# Swapping side chains on a nanobody against a Meloidogyne TDP-43 domain protein

A loop proline, flanked by the starting binder's aromatic rings, marked the site on the target, a TAR DNA-binding protein 43 N-terminal domain-containing protein from Meloidogyne. The binder was a 112-residue nanobody. All structures and binding outcomes here were predicted by computer, not measured.

Target sequence: MANDENGLHVVNEDEEIGDQFILVLDPTDNDPVEILLSKDQTLPISSLEHAFPGAHGLKYKNPSTGGKRIVSFDDNKKAFVAPSDGWGGKLFDVIFQPKVPPIVSVSSGEFF

Starting nanobody: EVQLVESGGGLVQAGGSLRLSCVASGILVQYHFLAWYRQPPGNERDWVATILKPHTQYADSVKGRFTVSRDNAKNTLYLQMNSLEPEDTATYYCWDEPNNIWGQGTLVTVSS

A model of the two together, with the target as the first chain:
């Protein structure tokens, strides 16, 4: 459908927002928040940063192993991409910009 | 000791309904991220629904037909399944995310 220009009272980009969301734990009160995914099933970093200023990454508990896994980031889309087994069934934690920044790209847990 | 025990599975004709139960011990269902998964015969375990009140999430294949809920007094998680289809045939499991604990599963068979 057309861009949301004819309903611009809504700042959100309805065309980019899908019906699916993820639950991200708010570290200040341990209440989860719903963050909507884009229709292409990605989570723009701007959406995460809007909800959590200083957000840099996402992690979750892998249901298959019980271990922590970092969500992959697509630098071209400026967005997090779905885990191989999808977004659903996961409770996400935010990784904030650390004081000791790894300049090298942080990938799946090996640099911790 | 955390335990989850699923029940309520059985044989049902397409279009029918079932309600699954997951009775928990060693945790309080009201405070935990809990999910329903299902494993079709010969396939991987697939996510179905999540509850961390007030938030619920559903896989696209079950939206509008399945409802997850809980009864805090009975310490029980429910999955109400309506308009069942043969593709819903699977062993259904509940999962407790904080402890990475699974139940034994309950088999649902949907006949044509």
């Amino acid at each position: 459908m057309a861009n949301d220009e004819n309903g611009l009272h809504v700042v959100n980009e309805d065309e980019e927002i899908g019906d699916q969301f993820i639950l991200v734990l708010d570290p200040t009160d341990n209440d989860p928040v719903e963050i909507l995914l884009s229709k292409d099933q990605t989570l723009p970093i701007s959406s995460l940063e809007h909800a959590f200023p200083g957000a840099h990454g996402l992690k979750y508990k892998n249901p298959s192993t019980g271990g922590k896994r970092i969500v992959s980031f697509d630098d071209n889309k400026k967005a997090f991409v779905a885990p191989s087994d999808g977004w659903g069934g996961k409770l996400f934690d935010v990784i904030f910009q650390p004081k000791v920044p790894p300049i090298v790209s942080v990938s799946s847990g090996e640099f911790f | 000791e955390v335990q989850l025990v699923e029940s309520g599975g059985g044989l049902v004709q397409a279009g029918g309904s079932l309600r699954l139960s997951c009775v928990a011990s060693g945790i309080l269902v009201q405070y935990h991220f809990l999910a329903w998964y299902r494993q079709p015969p010969g396939n991987e375990r697939d996510w179905v629904a999540t509850i961390l009140k007030p938030h619920t999430q559903y896989a696209d294949s079950v939206k509008g037909r399945f409802t997850v809920s809980r009864d805090n007094a009975k310490n029980t998680l429910y999955l109400q399944m309506n308009s069942l289809e043969p593709e819903d045939t699977a062993t259904y499991y509940c999962w407790d995310e904080p402890n990475n604990i699974w139940g034994q599963g309950t088999l649902v068979t949907v006949s044509s």

Numbering ran sequentially along each chain, without an antibody scheme. The proline, target Pro63, lay against binder Tyr37, Trp95 and Trp102. A second target loop, Gly88 to Leu91, met binder Phe33 and Trp47. Among the nanobody's binding loops (CDRs), CDR2 covered the target strands bearing Leu23 and Pro32, while CDR3 reached target Lys61. Each round was compared with the reference, the best design up to that point.

## Round 1: phenylalanine 33 to tryptophan, asparagine 100 to glutamine

Set against the starting design, this variant was a far weaker predicted binder, with no reliable placement on the target. In CDR1, Phe33 had rested on target Gly89, Lys90 and Leu91; in CDR3, Asn100 had touched target Gly66. Both swaps added bulk and may have disturbed a close fit. Neither was kept.

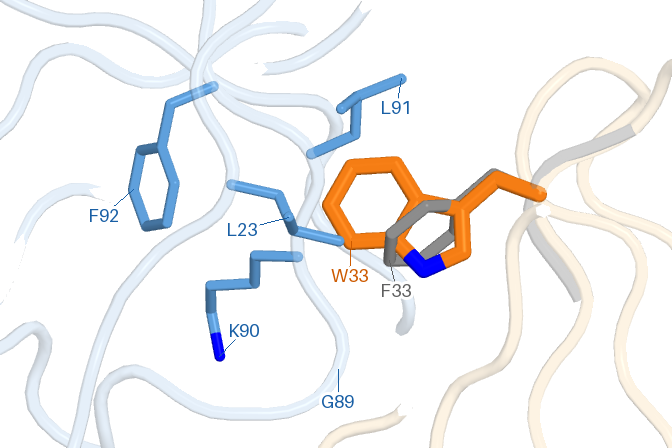
Phenylalanine 33 to tryptophan, overlaid on the earlier pose, with the old side chain gray, the new one orange and target residues, including Gly89 to Leu91, blue. In every panel, a dashed line is a polar contact in that particular model; the text follows the consensus of the predictions, so the two can differ.

## Round 2: tryptophan 95 to tyrosine, glutamate 97 to glutamine

These CDR3 swaps gave a tighter predicted binder, which became the reference. Tyr95 covered target Pro63 with a smaller ring, preserving a commonly favorable aromatic-proline pairing. Gln97 kept the backbone hydrogen bond to target Lys61, although packing there lapsed. The contacts did not explain the gain, and neither swap could be credited alone.

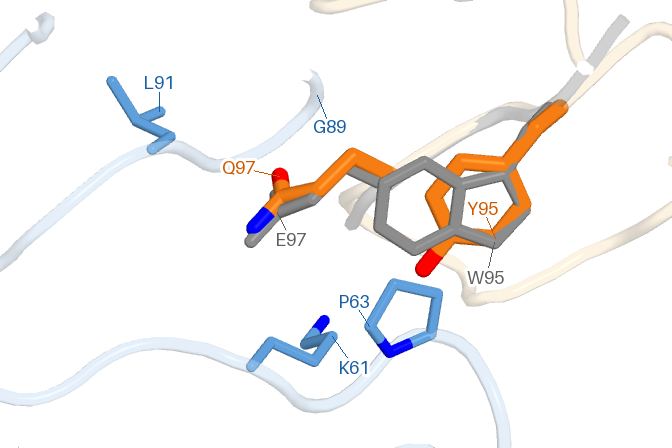
Tryptophan 95 to tyrosine and glutamate 97 to glutamine, near target Lys61 and Pro63.

## Round 3: histidine 55 to leucine, proline 98 to arginine

In the model, this pair appeared to compromise binding severely, and it was dropped. Binder His55 had touched target Leu23 and hydrogen-bonded to Glu34, while binder Pro98 had bonded through its backbone to target Lys61. Arginine near that lysine might have been repelled, but no dependable complex emerged to show the cause.

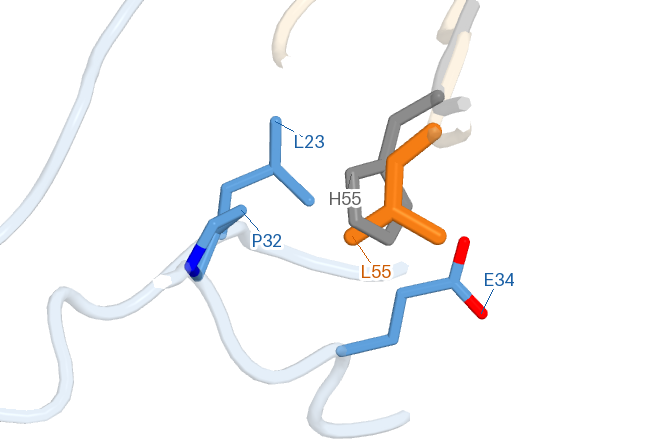
Histidine 55 to leucine, beside target Leu23, Pro32 and Glu34.

## Round 4: proline 98 to isoleucine, asparagine 99 to arginine

Together, these swaps were predicted to be highly detrimental, so the reference stood. Binder Pro98 had made its backbone bond to target Lys61, which binder Asn99 only grazed. The variant could not be placed with confidence, perhaps because CDR3 changed shape or carried extra positive charge toward the lysine.

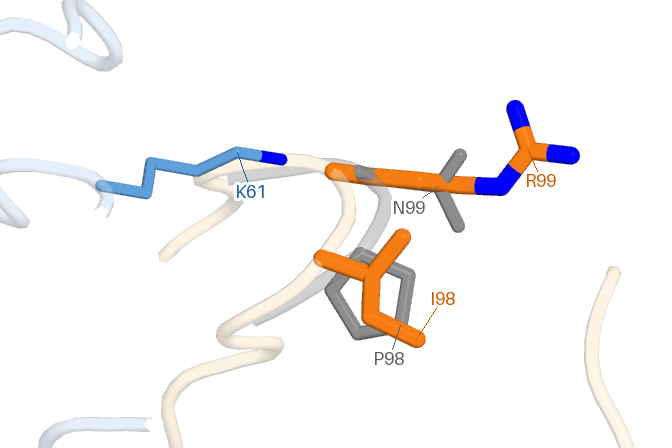
Proline 98 to isoleucine and asparagine 99 to arginine, overlaid on the earlier pose near target Lys61.

## Round 5: glutamine 97 to glutamate

The glutamate variant was a much weaker predicted binder than the reference and was discarded. Binder Gln97 had bonded through its backbone to target Lys61; glutamate, despite its complementary charge, yielded no trustworthy arrangement. The starting design had accommodated Glu97 alongside Trp95, so the preference for glutamine probably depended on having Tyr95.

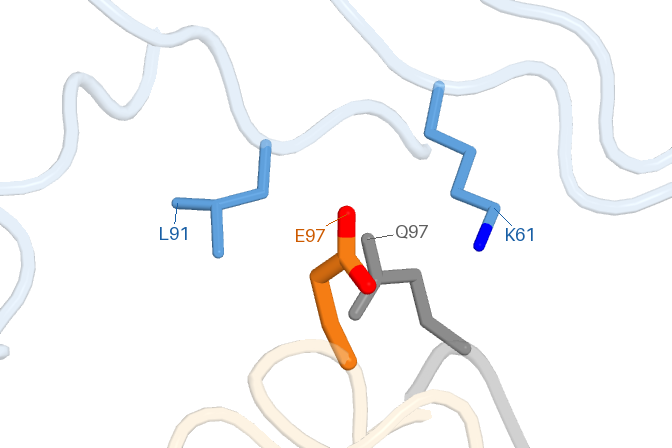
Glutamine 97 to glutamate, with target Lys61 and Leu91.

## Round 6: leucine 52 to phenylalanine

Phenylalanine at this CDR2 position produced a tighter predicted binder and was carried forward. Leucine had touched target Pro32, whereas the ring reached both Pro32 and Leu91. Binder His55 also regained packing on target Pro32. The larger nonpolar side chain plausibly bridged the strand and loop more fully.

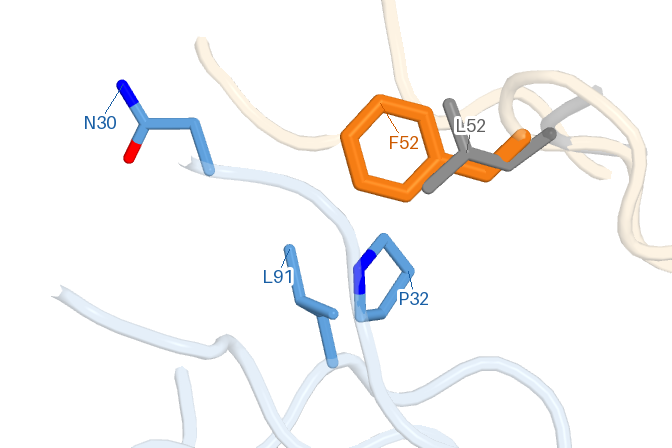
Leucine 52 to phenylalanine, among target Asn30, Pro32 and Leu91.

## Round 7: histidine 55 to leucine

Alone, this swap appeared neutral for predicted binding, and the reference kept His55. Leucine still lay against target Leu23, Pro32 and Glu34 but lacked histidine's hydrogen bonds. New contacts may have compensated: binder Phe52 reached target Leu25, and binder Lys53 formed a salt bridge with target Asp31. This cast suspicion on the arginine in round 3, although that variant had also lacked Phe52.

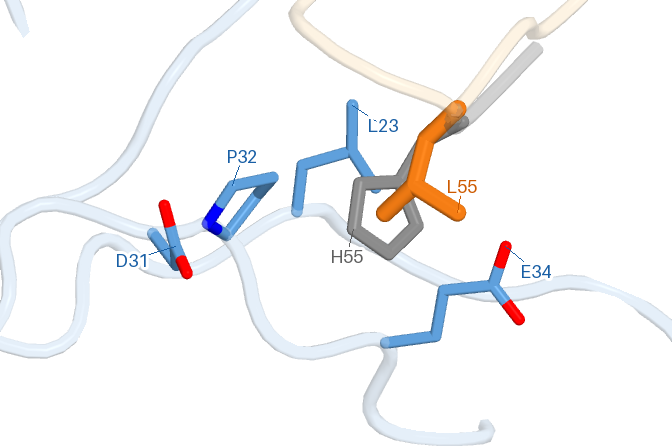
Histidine 55 to leucine, with target Leu23, Asp31, Pro32 and Glu34.

## Round 8: glutamine 30 to glutamate, phenylalanine 52 to leucine

These swaps were predicted to harm binding and were left behind. Binder position 30 had no stable target contact in either form, and binder Leu52 still touched target Pro32 and Leu91. Leucine probably covered them less fully than the ring had, consistent with round 6, though the added charge could also have mattered.

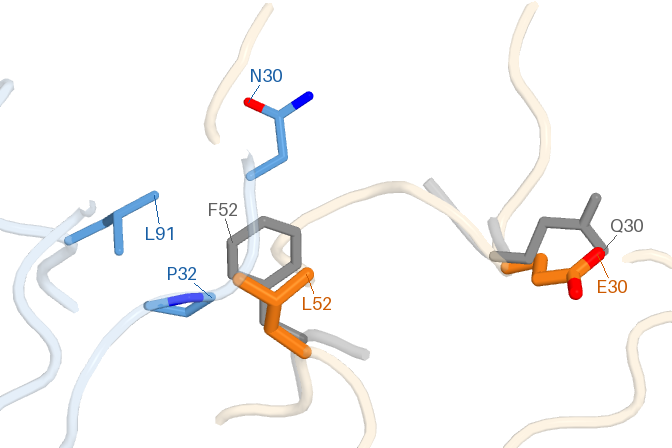
Phenylalanine 52 to leucine and glutamine 30 to glutamate, with target Asn30, Pro32 and Leu91.

## Round 9: phenylalanine 33 to arginine, proline 54 to asparagine

Compared with the reference, this variant was expected to bind far more weakly, and it was set aside with its position unresolved. Arginine put a charge where binder Phe33 had covered target Gly89 to Leu91, probably a poor match beside Lys90. Binder Pro54 had only brushed target Asp31, but its rigidity may have supported CDR2.

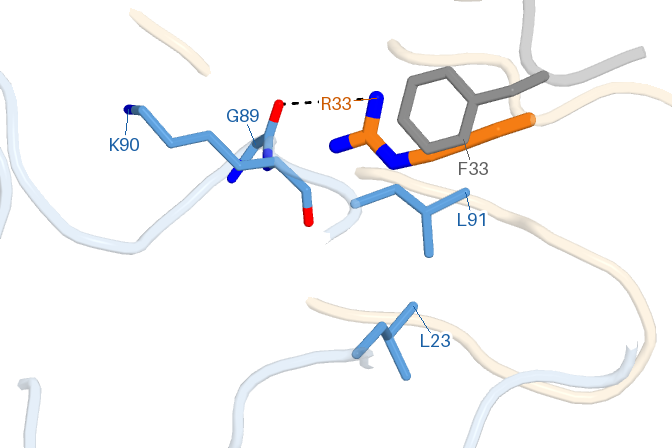
Phenylalanine 33 to arginine, near target Leu23, Gly89, Lys90 and Leu91.

## Round 10: phenylalanine 33 to valine, glutamine 57 to glutamate

The result was a far looser predicted binder with no convincing fit, leaving the reference unchanged. Valine was probably too short to replace the ring against target Gly89 to Leu91. Binder Gln57 had touched target Phe21 and Leu23 and hydrogen-bonded to the Phe21 backbone; charged glutamate could not donate such a bond. Either loss might have been responsible.

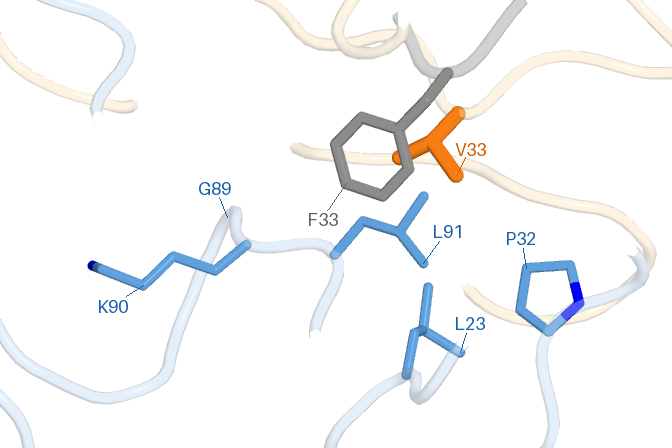
Phenylalanine 33 to valine, with target Leu23, Pro32 and Gly89 to Leu91.

## Round 11: phenylalanine 52 to leucine, asparagine 99 to aspartate

This combination appeared to weaken modelled binding and was not retained. Binder Leu52 kept target Pro32 but lost Leu91, again suggesting that the ring's reach mattered. Binder Asp99, like the asparagine, scarcely met target Lys61, so the opposite charges produced no salt bridge.

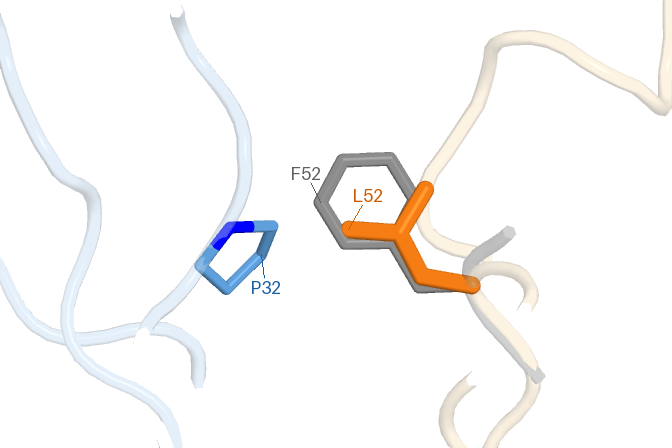
Phenylalanine 52 to leucine beside target Pro32, with the old binder overlaid on the new pose.

## Round 12: glutamine 57 to tryptophan, asparagine 100 to glutamine

These swaps were predicted to be strongly detrimental, and the reference held. Binder Trp57 spread onto target Gly88 and Gly89 but lost the bond to the Phe21 backbone. Binder Gln100 hydrogen-bonded to target Lys61. The nanobody shifted, separating its Phe52 from target Leu91 and breaking its Tyr37 bond to target Gly89. The new contacts seemingly came at the expense of better ones.

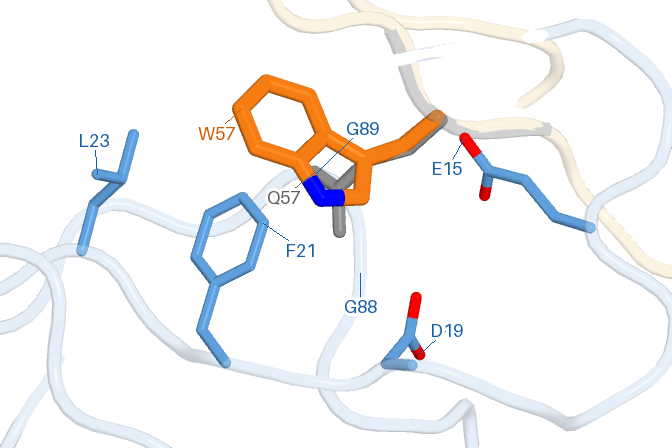
Glutamine 57 to tryptophan near target Phe21, Leu23, Gly88 and Gly89, with the old binder overlaid on the new pose.

## Round 13: asparagine 100 to serine

The serine variant was an equivalent predicted binder, so the reference kept Asn100. Packing against target Gly66 gave way to a hydrogen bond with target Lys61, apparently an even trade between small polar side chains.

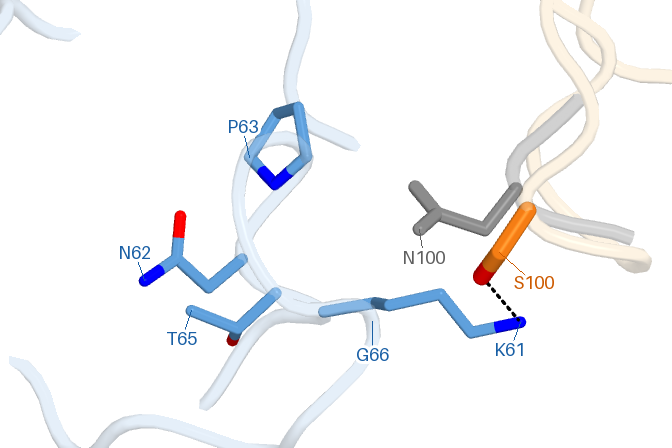
Asparagine 100 to serine, near target Lys61, Pro63 and Gly66.

## Round 14: leucine 28 to isoleucine, proline 98 to lysine

This pair gave a binder predicted to be about as tight as the reference, which stayed. Neither residue at binder position 28 engaged the target steadily. Binder Lys98 preserved the bond to target Lys61, which came from the backbone. Losing proline or adding positive charge here was therefore unlikely, by itself, to explain rounds 3 and 4.

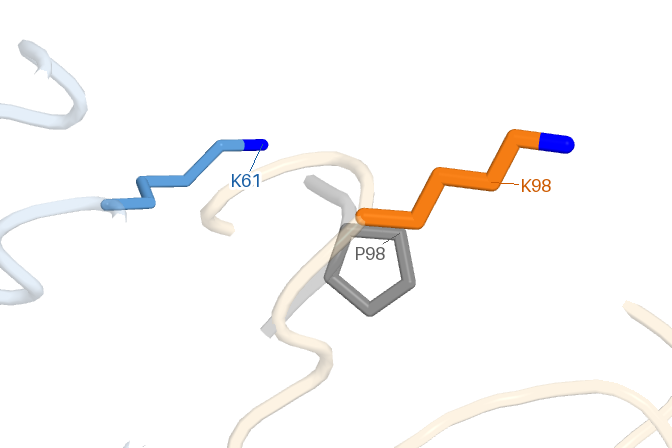
Proline 98 to lysine, beside target Lys61.

## Round 15: tyrosine 95 to valine, asparagine 100 to serine

The calculation suggested that these swaps compromised binding, and neither was adopted. Binder Val95 lost the ring's contact with target Pro63, although binder Ser100 touched that proline and bonded to the target backbone at Asn62 and Pro63. Since serine alone had been neutral, the missing ring was the likelier cause.

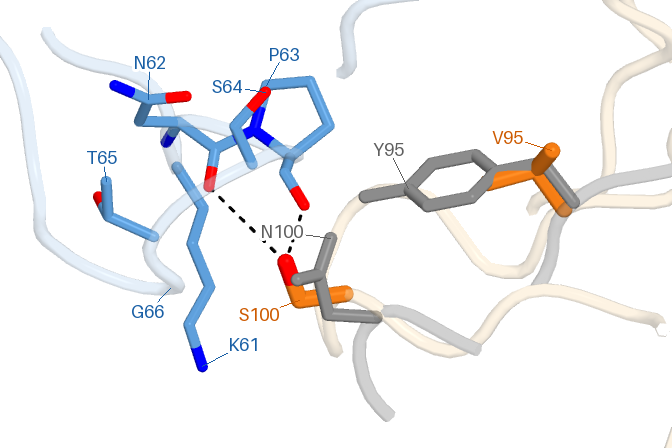
Tyrosine 95 to valine and asparagine 100 to serine, along target Lys61 to Gly66.

## Round 16: phenylalanine 52 to serine

Serine here was predicted to be severely detrimental, so the binder kept Phe52. The ring had spanned target Pro32 and Leu91, and the variant found no secure placement. The order of phenylalanine, then leucine, then serine suggested that this patch rewarded nonpolar bulk.

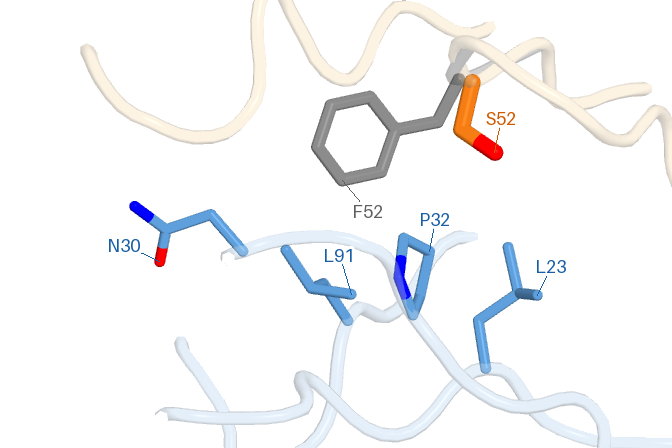
Phenylalanine 52 to serine, overlaid on the earlier pose near target Leu23, Pro32 and Leu91.

## Round 17: threonine 50 to tyrosine, glutamine 57 to serine

This CDR2 variant was a stronger predicted binder and became the reference. Thr50 had only skimmed target Leu23 and Gly89, while Tyr50 packed against both. Binder Phe33 and Phe52 also gained target Leu23, and the latter reached target Leu25. This packing may have outweighed lost hydrogen bonds, including that from binder position 57 to target Phe21. Serine perhaps made room for tyrosine, but neither swap was tested alone.

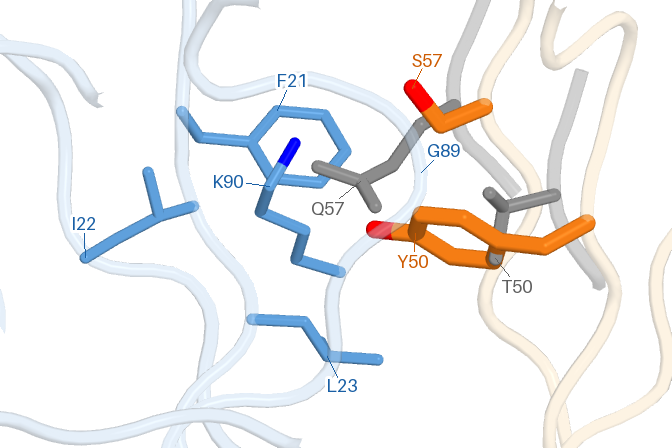
Threonine 50 to tyrosine and glutamine 57 to serine, near target Phe21, Leu23 and Gly89.

## Round 18: tyrosine 50 to asparagine, phenylalanine 52 to leucine

These swaps yielded a looser predicted binder and were dropped. Binder Asn50 hydrogen-bonded to the backbone of target Gly89 but gave up tyrosine's packing. Binder Leu52 retained only target Pro32, losing Leu23, Leu25 and Leu91, and the salt bridge from binder Lys53 to target Asp31 vanished. Added hydrogen bonding apparently could not offset these losses.

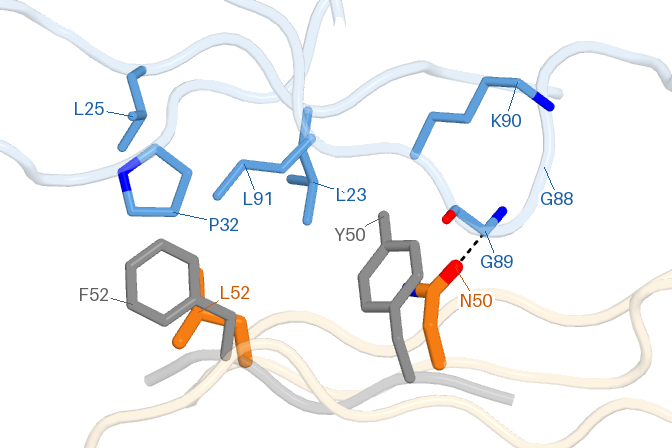
Tyrosine 50 to asparagine and phenylalanine 52 to leucine, with target Leu23, Leu25, Pro32, Gly89 and Leu91.

## What the predictions favored

The best design came from round 17 and was predicted to bind far better than the start, with a confidently modelled interface. It carried threonine 50 to tyrosine, leucine 52 to phenylalanine, glutamine 57 to serine, tryptophan 95 to tyrosine and glutamate 97 to glutamine.

Final nanobody: EVQLVESGGGLVQAGGSLRLSCVASGILVQYHFLAWYRQPPGNERDWVAYIFKPHTSYADSVKGRFTVSRDNAKNTLYLQMNSLEPEDTATYYCYDQPNNIWGQGTLVTVSS

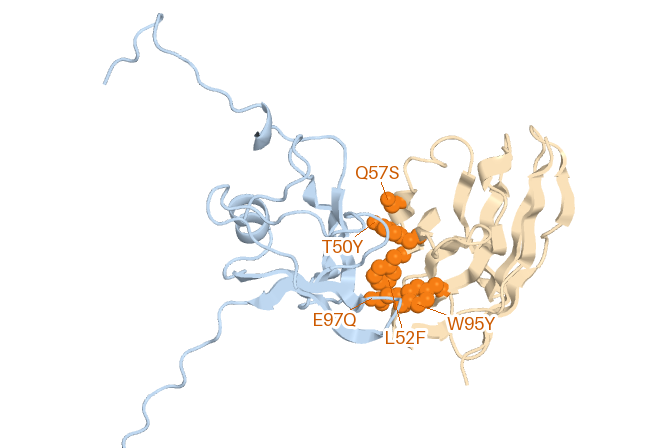
The final complex, with the target pale blue, the binder pale orange and side chains differing from the start as orange spheres.

The predictions favored aromatic rings over the target's nonpolar surface. Binder Phe33, Tyr50 and Phe52 converged on target Leu23 and together covered Leu25, Pro32 and Gly89 to Leu91, with binder Trp47 alongside. Binder Tyr95 and Trp102 held target Pro63. The evidence was clearest for Phe52, which single swaps had isolated.

Polar contacts completed the site. Binder Lys53 paired with target Asp31, and the backbone of binder residues 97 and 98 bonded to target Lys61, with uncharged glutamine preferred at 97 beside Tyr95. The binder tolerated leucine at 55, lysine at 98 and serine at 100.

The predictions disfavored shrinking binder Phe52 or restoring Glu97 alone. Less certainly, because the swaps came in pairs, they also argued against replacing Phe33, removing the rings at 50 or 95, lengthening Asn100, or placing tryptophan or glutamate at 57.